Editing a nanobody against an M48 family peptidase

The target is an M48 family peptidase from Nitrososphaerota: MKLTEFRKAWIHNEIRCRVEQIGMPKQEIPRIILTRKEWLALPKELTHGLRTTTHKKLGTIRPRSRIMFLNVRSHRSLRQLRDTIIVELVHYWFPDLRHYSQFQQMKKALLKGKIPYKDFKIEATLKIPIE

The starting nanobody, numbered sequentially along its chain: QVQLVESGGGLVQAGGSLRLSCAASGSIPPIKKSGWYRQAPGKQRELVAVIDSGGDTEYADSVEGRSTISSDNAKNTVYLQLSSLKPEDTAVYYCNAGSDYDYSIVNAFPYWGQGTQVTVSS

Predicted complex (target, then binder):
């Protein structure tokens, strides 16, 4: 999709809605990079060396640097872009949510506009056994 | 302190029209970008229309062909004309505005109004 002023505003609003759903504090909201040109212009320490592999990716996130890349040009619809936003934000805010079924439950709930993950009684902070 | 005030909402029959206004007051930079949003009960806020400083406009699919966003820079006012109104257009309508369109969440659209209720009866 082309990056238009409408699509920029749409992305901003979508991210704000989703961060409210999941209870993310304002200071933890990642910086949003919307073009490969901007992503490749970032200092290498922020992108951790995977800058050139973003050509065909739909999105990526660097939690320590608090940055997220959304490759708008590689998306075919706003629905697909919403899916990417939700996937990246869930990976960012719930890094311990490793079970595929729990991840899919969270994604479905957020897409339906349902309440934050903690109302699903998912224990995202369970210690993973070292085995 | 910058304030945005939405007005022009109300109760209207399906098929009717409304003109919403968003007036900026206080000591603000010139408005270069603005948008209209709406939030129906139990739903998330959604983008309706945008206008930039060059007068270029773009609309959500749900209101394309039934809405017109415009601005009057002399009055620091942005308008949203809604026509062929449907019950699903019932929502609180919000405007926002800014002098610069920065996609950092912290800086994008820094000013919001209080909203104006639009209710469309069948």
């Amino acid at each position: 999709m082309k990056l238009t002023e409408f699509r920029k505003a749409w992305i901003h609003n979508e991210i704000r809605c989703r961060v409210e759903q999941i209870g993310m504090p304002k200071q933890e909201i990642p910086r949003i990079i919307l073009t490969r040109k901007e992503w490749l212009a970032l200092p290498k320490e922020l992108t951790h060396g995977l800058r050139t592999t973003t050509h065909k990716k739909l999105g990526t996130i660097r939690p320590r640097s608090r940055i997220m890349f959304l490759n708008v040009r590689s998306h075919r619809s706003l629905r697909q872009l919403r899916d990417t936003i939700i996937v990246e934000l869930v990976h960012y805010w719930f890094p311990d949510l490793r079970h595929y079924s729990q991840f899919q439950q969270m994604k479905k709930a957020l897409l339906k506009g349902k309440i934050p993950y903690k109302d699903f009684k998912i224990e995202a902070t369970l210690k993973i056994p070292i085995e | 302190q910058v304030q945005l005030v939405e007005s022009g909402g109300g109760l209207v029959q399906a098929g009717g029209s409304l003109r919403l206004s968003c007036a900026a007051s206080g000591s603000i930079p010139p408005i270069k970008k603005s948008g209209w949003y709406r939030q129906a009960p139990g739903k998330q806020r959604e983008l309706v229309a945008v206008i930039d400083s060059g007068g270029d406009t773009e609309y959500a699919d749900s209101v394309e062909g039934r809405s017109t966003i415009s601005s009057d820079n002399a009055k620091n006012t942005v308008y949203l004309q809604l026509s062929s109104l449907k019950p699903e257009d019932t929502a609180v309508y919000y405007c926002n505005a800014g002098s610069d369109y920065d996609y950092s969440i912290v800086n994008a659209f820094p000013y919001w109004g209080q909203g104006t209720q639009v209710t469309v009866s069948s």

All structures and changes in binding here are computed predictions, not measurements.

What does p.Glu58Ile + p.Ile105Ala do to the starting nanobody, our first parent? Binder Glu58 hydrogen-bonds to target Thr4 and rests against Phe6, while binder Ile105 contacts target His12, Ile15 and Ile29. The mutant is predicted to be strongly deleterious, so the parent stays. It cannot be placed reliably on the target; losing either the hydrogen bond or the hydrophobic bulk could be responsible.

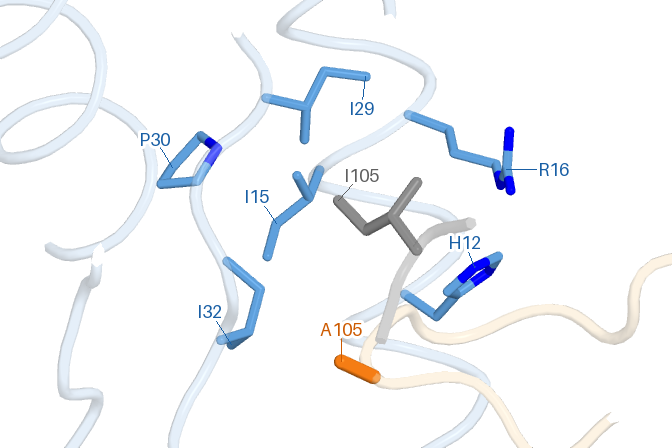
The p.Ile105Ala edit is overlaid on the parent's pose, with the old side chain gray, the new one orange and target residues, including His12, Ile15 and Ile29, blue. Dashes in these pictures mark polar contacts in a single prediction; the text goes by what most predictions agree on, which may be fewer bonds.

How does p.Asp52Glu + p.Tyr103Leu + p.Phe109Tyr fare? Of the old residues, only Tyr103 has steady contacts, with target Lys8 and Leu34. This combination is predicted to be deleterious. Binder Tyr109 and Arg45 gain contacts, but Leu103 only grazes target His12, and binder Glu52 meets target Glu5. Charge repulsion and lost aromatic packing may outweigh the gains.

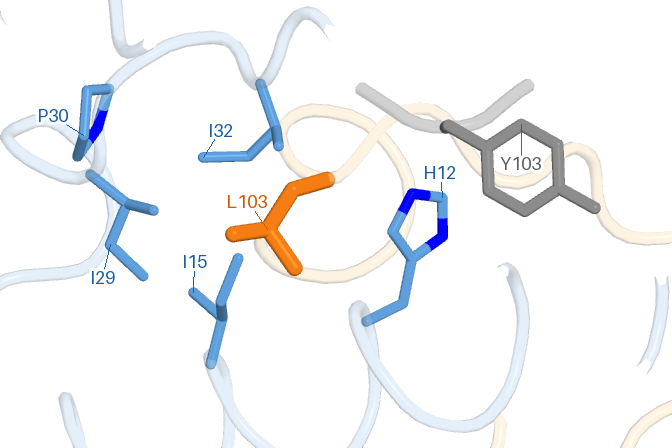
The p.Tyr103Leu edit appears in the mutant's pose with target His12, Ile15 and Ile29.

What about p.Val50Lys + p.Tyr103Phe? Binder Val50 lies against target Phe6, and binder Tyr103 against target Lys8 and Leu34. The pair is predicted to be strongly deleterious. No dependable bound structure emerges, though a charged lysine plausibly suits the aromatic ring's greasy surroundings poorly.

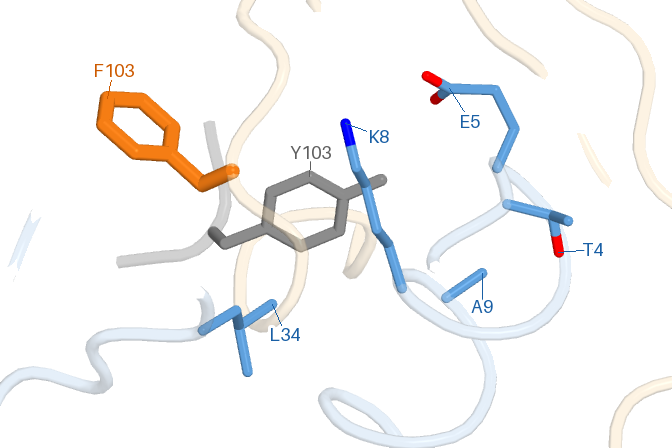
The p.Tyr103Phe edit is overlaid on the parent's pose near target Lys8 and Leu34.

What follows from p.Ile105Pro + p.Val106Asn? In the binder's CDR3 loop, Ile105 contacts target His12, Ile15 and Ile29, while its neighbor Val106 brushes target Arg16. The effect is predicted to be strongly deleterious. The mutant's placement is uncertain; proline may distort the loop while asparagine makes it less hydrophobic.

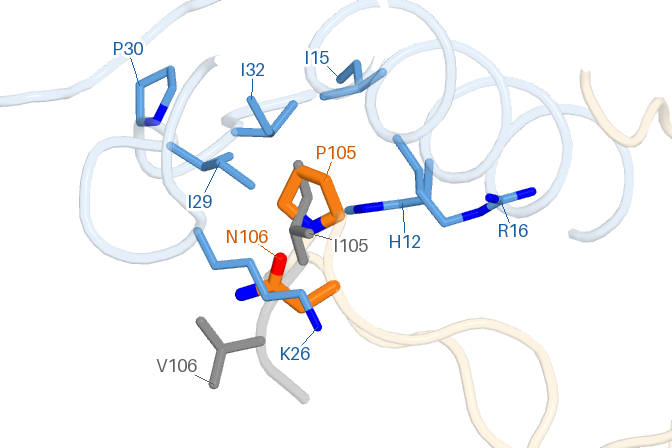
The p.Ile105Pro + p.Val106Asn edits are shown with target His12, Ile15, Arg16 and Ile29.

How does p.Val50Ile + p.Tyr101Leu + p.Tyr103His compare? Binder Val50 touches target Phe6, binder Tyr101 has no stable partner, and binder Tyr103 touches target Lys8 and Leu34. Together the edits are predicted to be deleterious. Without a trustworthy model of the complex, the contacts cannot say why.

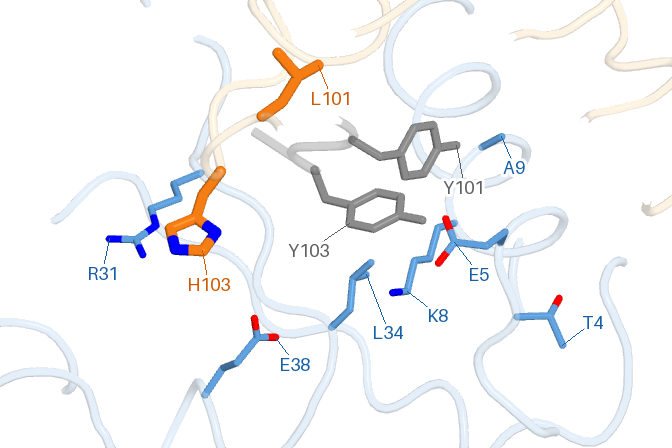
The p.Tyr101Leu + p.Tyr103His edits are overlaid on the parent's pose near target Lys8, Ala9 and Leu34.

What happens with p.Ile105Phe + p.Val106Leu + p.Phe109Leu? Binder Ile105 sits against target His12, Ile15 and Ile29, binder Val106 grazes target Arg16, and binder Phe109 makes no lasting contact. This mutant is predicted to be strongly deleterious. No clear binding arrangement is found. Since all three positions stay hydrophobic, side-chain shape may be the problem.

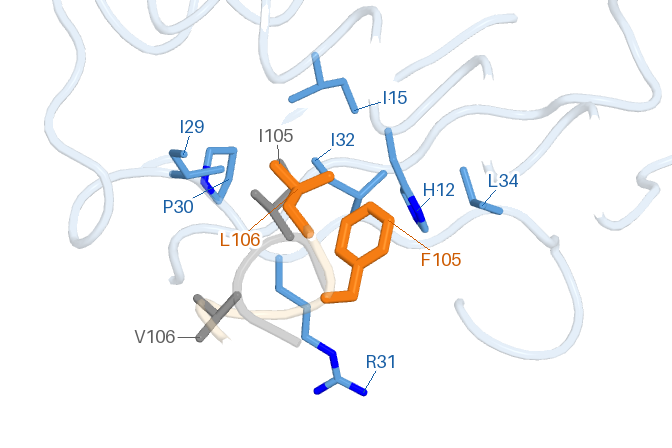
The p.Ile105Phe + p.Val106Leu edits appear with target His12, Ile15 and Ile29.

And p.Ile105Ser + p.Ala108Gln? Binder Ile105 covers the same target patch, while Ala108 has no regular partner. The result is predicted to be neutral, and the parent is kept. Neither new residue holds a contact, which suggests that Ile105's packing is dispensable here and cannot alone explain the earlier losses.

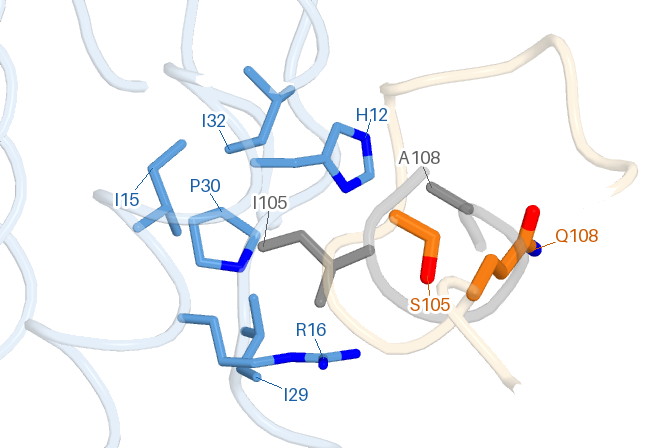
The p.Ile105Ser + p.Ala108Gln edits appear with target His12, Ile15, Arg16 and Ile29.

What comes of p.Lys33Val + p.Ser104Asp? Binder Lys33, in CDR1, forms a salt bridge with target Glu5, and binder Ser104 skims target His12. The pair is predicted to be beneficial, and this mutant becomes the parent. Binder Val33 rests against target Glu5, binder Asp104 has no steady contact, and binder Tyr101 now reaches target His12. A resettled CDR3 may more than repay the lost salt bridge, though neither edit can be credited alone.

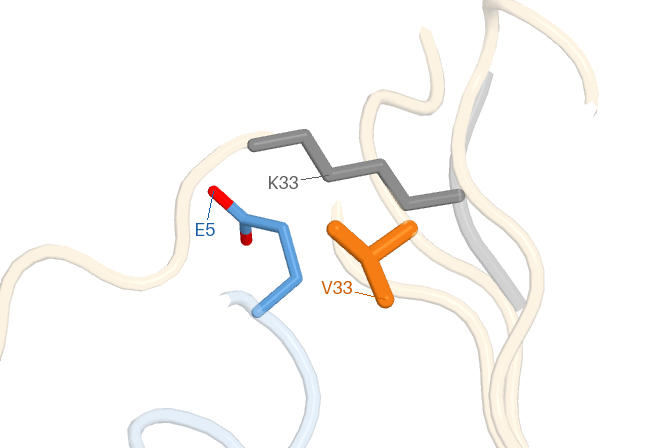
The p.Lys33Val edit is shown beside target Glu5.

Where does p.Tyr101Glu + p.Ala108Ser + p.Pro110Arg lead? In this parent, Tyr101 contacts target Ala9 and His12, while binder Ala108 and Pro110 meet target Arg16 through a backbone hydrogen bond and packing, respectively. The edits are predicted to be neutral and are not kept. None of the new residues engages the target steadily, so the contacts leave this tolerance unexplained.

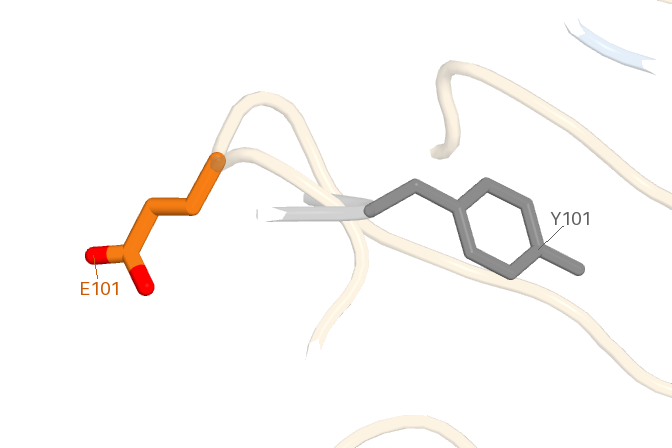
The p.Tyr101Glu edit appears in the mutant's pose, with no target residue near enough to draw.

What is the effect of p.Glu58Val + p.Asn107His? Binder Glu58 engages target Thr4 and Phe6, whereas binder Asn107 lacks a stable contact. The change is predicted to be strongly deleterious. The complex cannot be modelled with confidence, but valine's inability to form a side-chain hydrogen bond is a possible cause.

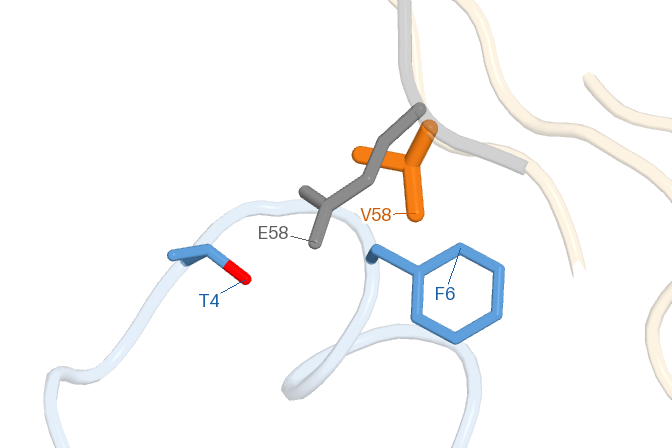
The p.Glu58Val edit is overlaid on the parent's pose beside target Thr4 and Phe6.

How about p.Val50Pro + p.Asn107Pro? Binder Val50 leans on target Phe6, and binder Asn107 has no consistent partner. These edits are predicted to be strongly deleterious. No reliable placement results. Proline restricts the backbone and removes an amide hydrogen, so either edit could disturb the binder's shape.

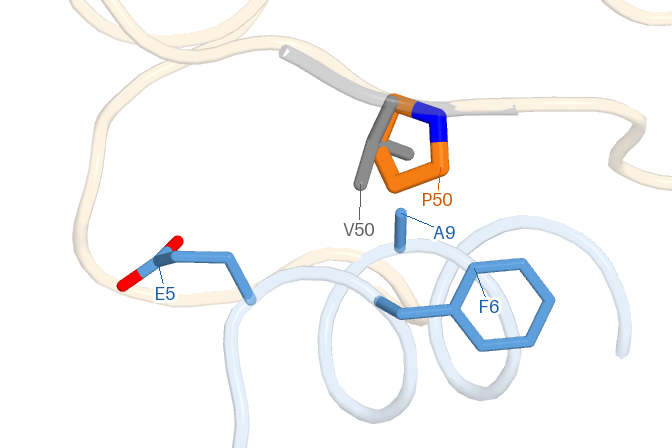
The p.Val50Pro edit is overlaid on the parent's pose near target Glu5, Phe6 and Ala9.

What does p.Asn96Asp + p.Tyr103Met + p.Ala108Lys bring? Binder Asn96 has no steady contact. Binder Tyr103 makes a backbone-to-backbone hydrogen bond with target Ile32 and touches Leu34, and binder Ala108 has a backbone hydrogen bond with target Arg16. The mutant is predicted to be beneficial and becomes the parent. Its Asp96 still lacks a partner, and Met103 and Lys108 only brush target His12, so these contacts do not account for the gain.

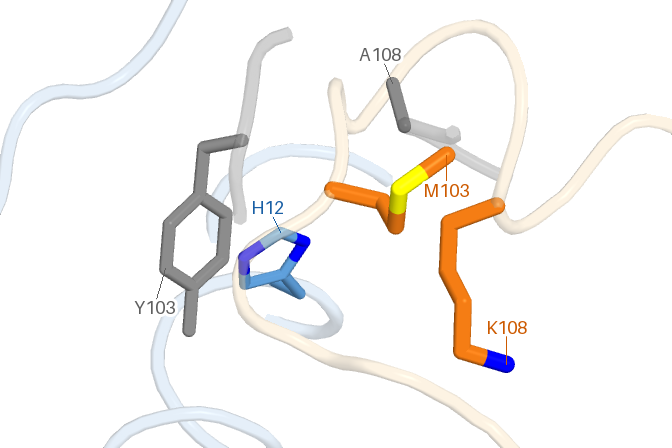
The p.Tyr103Met + p.Ala108Lys edits appear in the mutant's pose with target His12.

How does the parent respond to p.Gly54Lys + p.Met103Tyr + p.Ile105Tyr? Its Gly54 has no lasting contact, Met103 grazes target His12, and binder Ile105 lies against target His12 and Ile15. The set is predicted to be neutral, leaving the parent in place. Binder Lys54 finds no partner, Tyr103 skims target Ile32, Ile33 and Glu38, and binder Tyr105 retains the contact with target His12, perhaps standing in adequately for isoleucine.

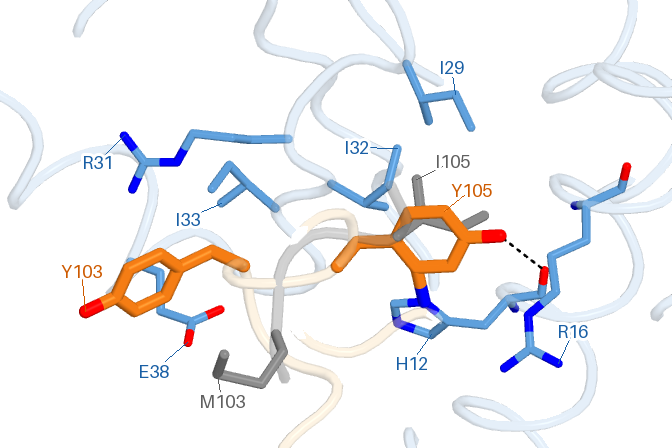
The p.Met103Tyr + p.Ile105Tyr edits appear in the mutant's pose with target His12, Ile32, Ile33 and Glu38.

What results from p.Tyr59Lys + p.Ile105Glu + p.Lys108Gly? Binder Tyr59 and Lys108 lightly touch target Phe6 and His12, respectively, and binder Ile105 contacts target His12 and Ile15. The outcome is predicted to be deleterious. Binder Lys59 still brushes target Phe6, binder Glu105 only grazes target His12, and binder Gly108 holds no contact. Since mutants carrying serine or tyrosine at 105 are tolerated, a charge near the hydrophobic patch may be the cost, or glycine may loosen the loop.

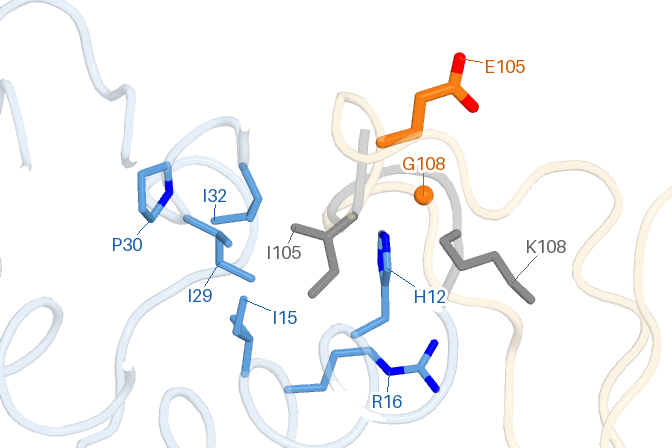
The p.Ile105Glu + p.Lys108Gly edits are shown with target His12, Ile15 and Arg16.

What happens with p.Asp52Lys + p.Glu58Arg + p.Tyr101Gly? Binder Asp52 has no stable partner, and Glu58 engages target Thr4 and Phe6. Binder Tyr101 lies across target Lys8, Ala9 and His12, with a backbone hydrogen bond to the histidine. The mutant is predicted to be strongly deleterious. Binder Lys52 gains a salt bridge with target Glu5, which binder Val33 no longer touches. Binder Arg58 keeps target Phe6 but loses Thr4, and binder Gly101 makes no steady contact. These losses probably outweigh the new charge pair.

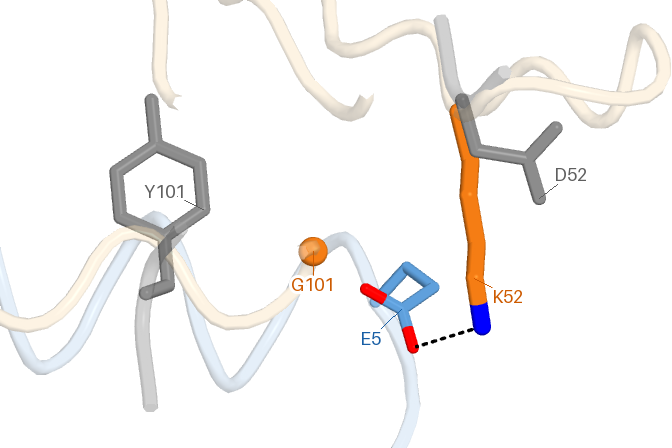
The p.Asp52Lys + p.Tyr101Gly edits appear in the mutant's pose with target Glu5.

The best design overall carries p.Lys33Val + p.Asn96Asp + p.Tyr103Met + p.Ser104Asp + p.Ala108Lys. It is predicted to bind far better than the start, with moderate confidence in its modelled interface: QVQLVESGGGLVQAGGSLRLSCAASGSIPPIKVSGWYRQAPGKQRELVAVIDSGGDTEYADSVEGRSTISSDNAKNTVYLQLSSLKPEDTAVYYCDAGSDYDMDIVNKFPYWGQGTQVTVSS

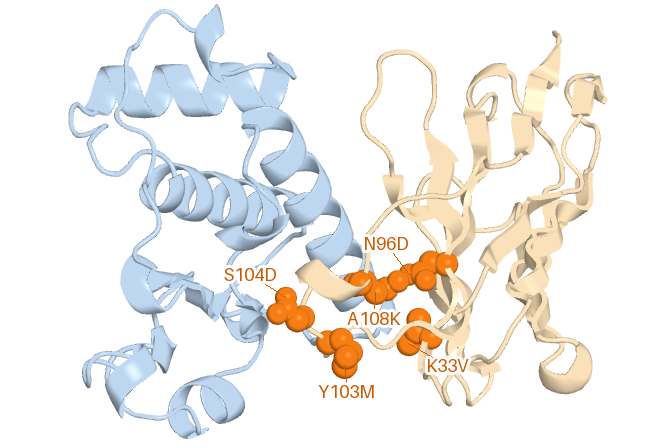
The whole final complex shows the target in pale blue and the binder in pale orange, with side chains that differ from the start as orange spheres.

What, then, does this target want from a binder? The predictions favor hydrophobic cover for target Phe6, supplied by binder Leu47, Val50 and Ala60, with binder Glu58 hydrogen-bonding to target Thr4. Every mutant altering position 50 or 58 is predicted to be deleterious, although each carries other edits too. The binder's framework residues Tyr37, Gln44 and Arg45, never varied, add packing and hydrogen bonds across target Asn13, Glu14, Cys17 and Arg18.

In the loops, the favored design sets binder Val33 against target Glu5, aromatic binder Tyr101 and Phe109 around target His12, and acidic binder Asp102 opposite target Lys8. Hydrophobic binder Ile105 and Val106 meet target Ile15 and Ile29, respectively. Binder positions 101, 103, 105 and 108 accept some replacements, depending on the accompanying edits. The predictions argue, tentatively, against lysine at binder position 50, glutamate at 52 or 105, proline at 50, 105 or 107, and giving up established contacts for a single salt bridge.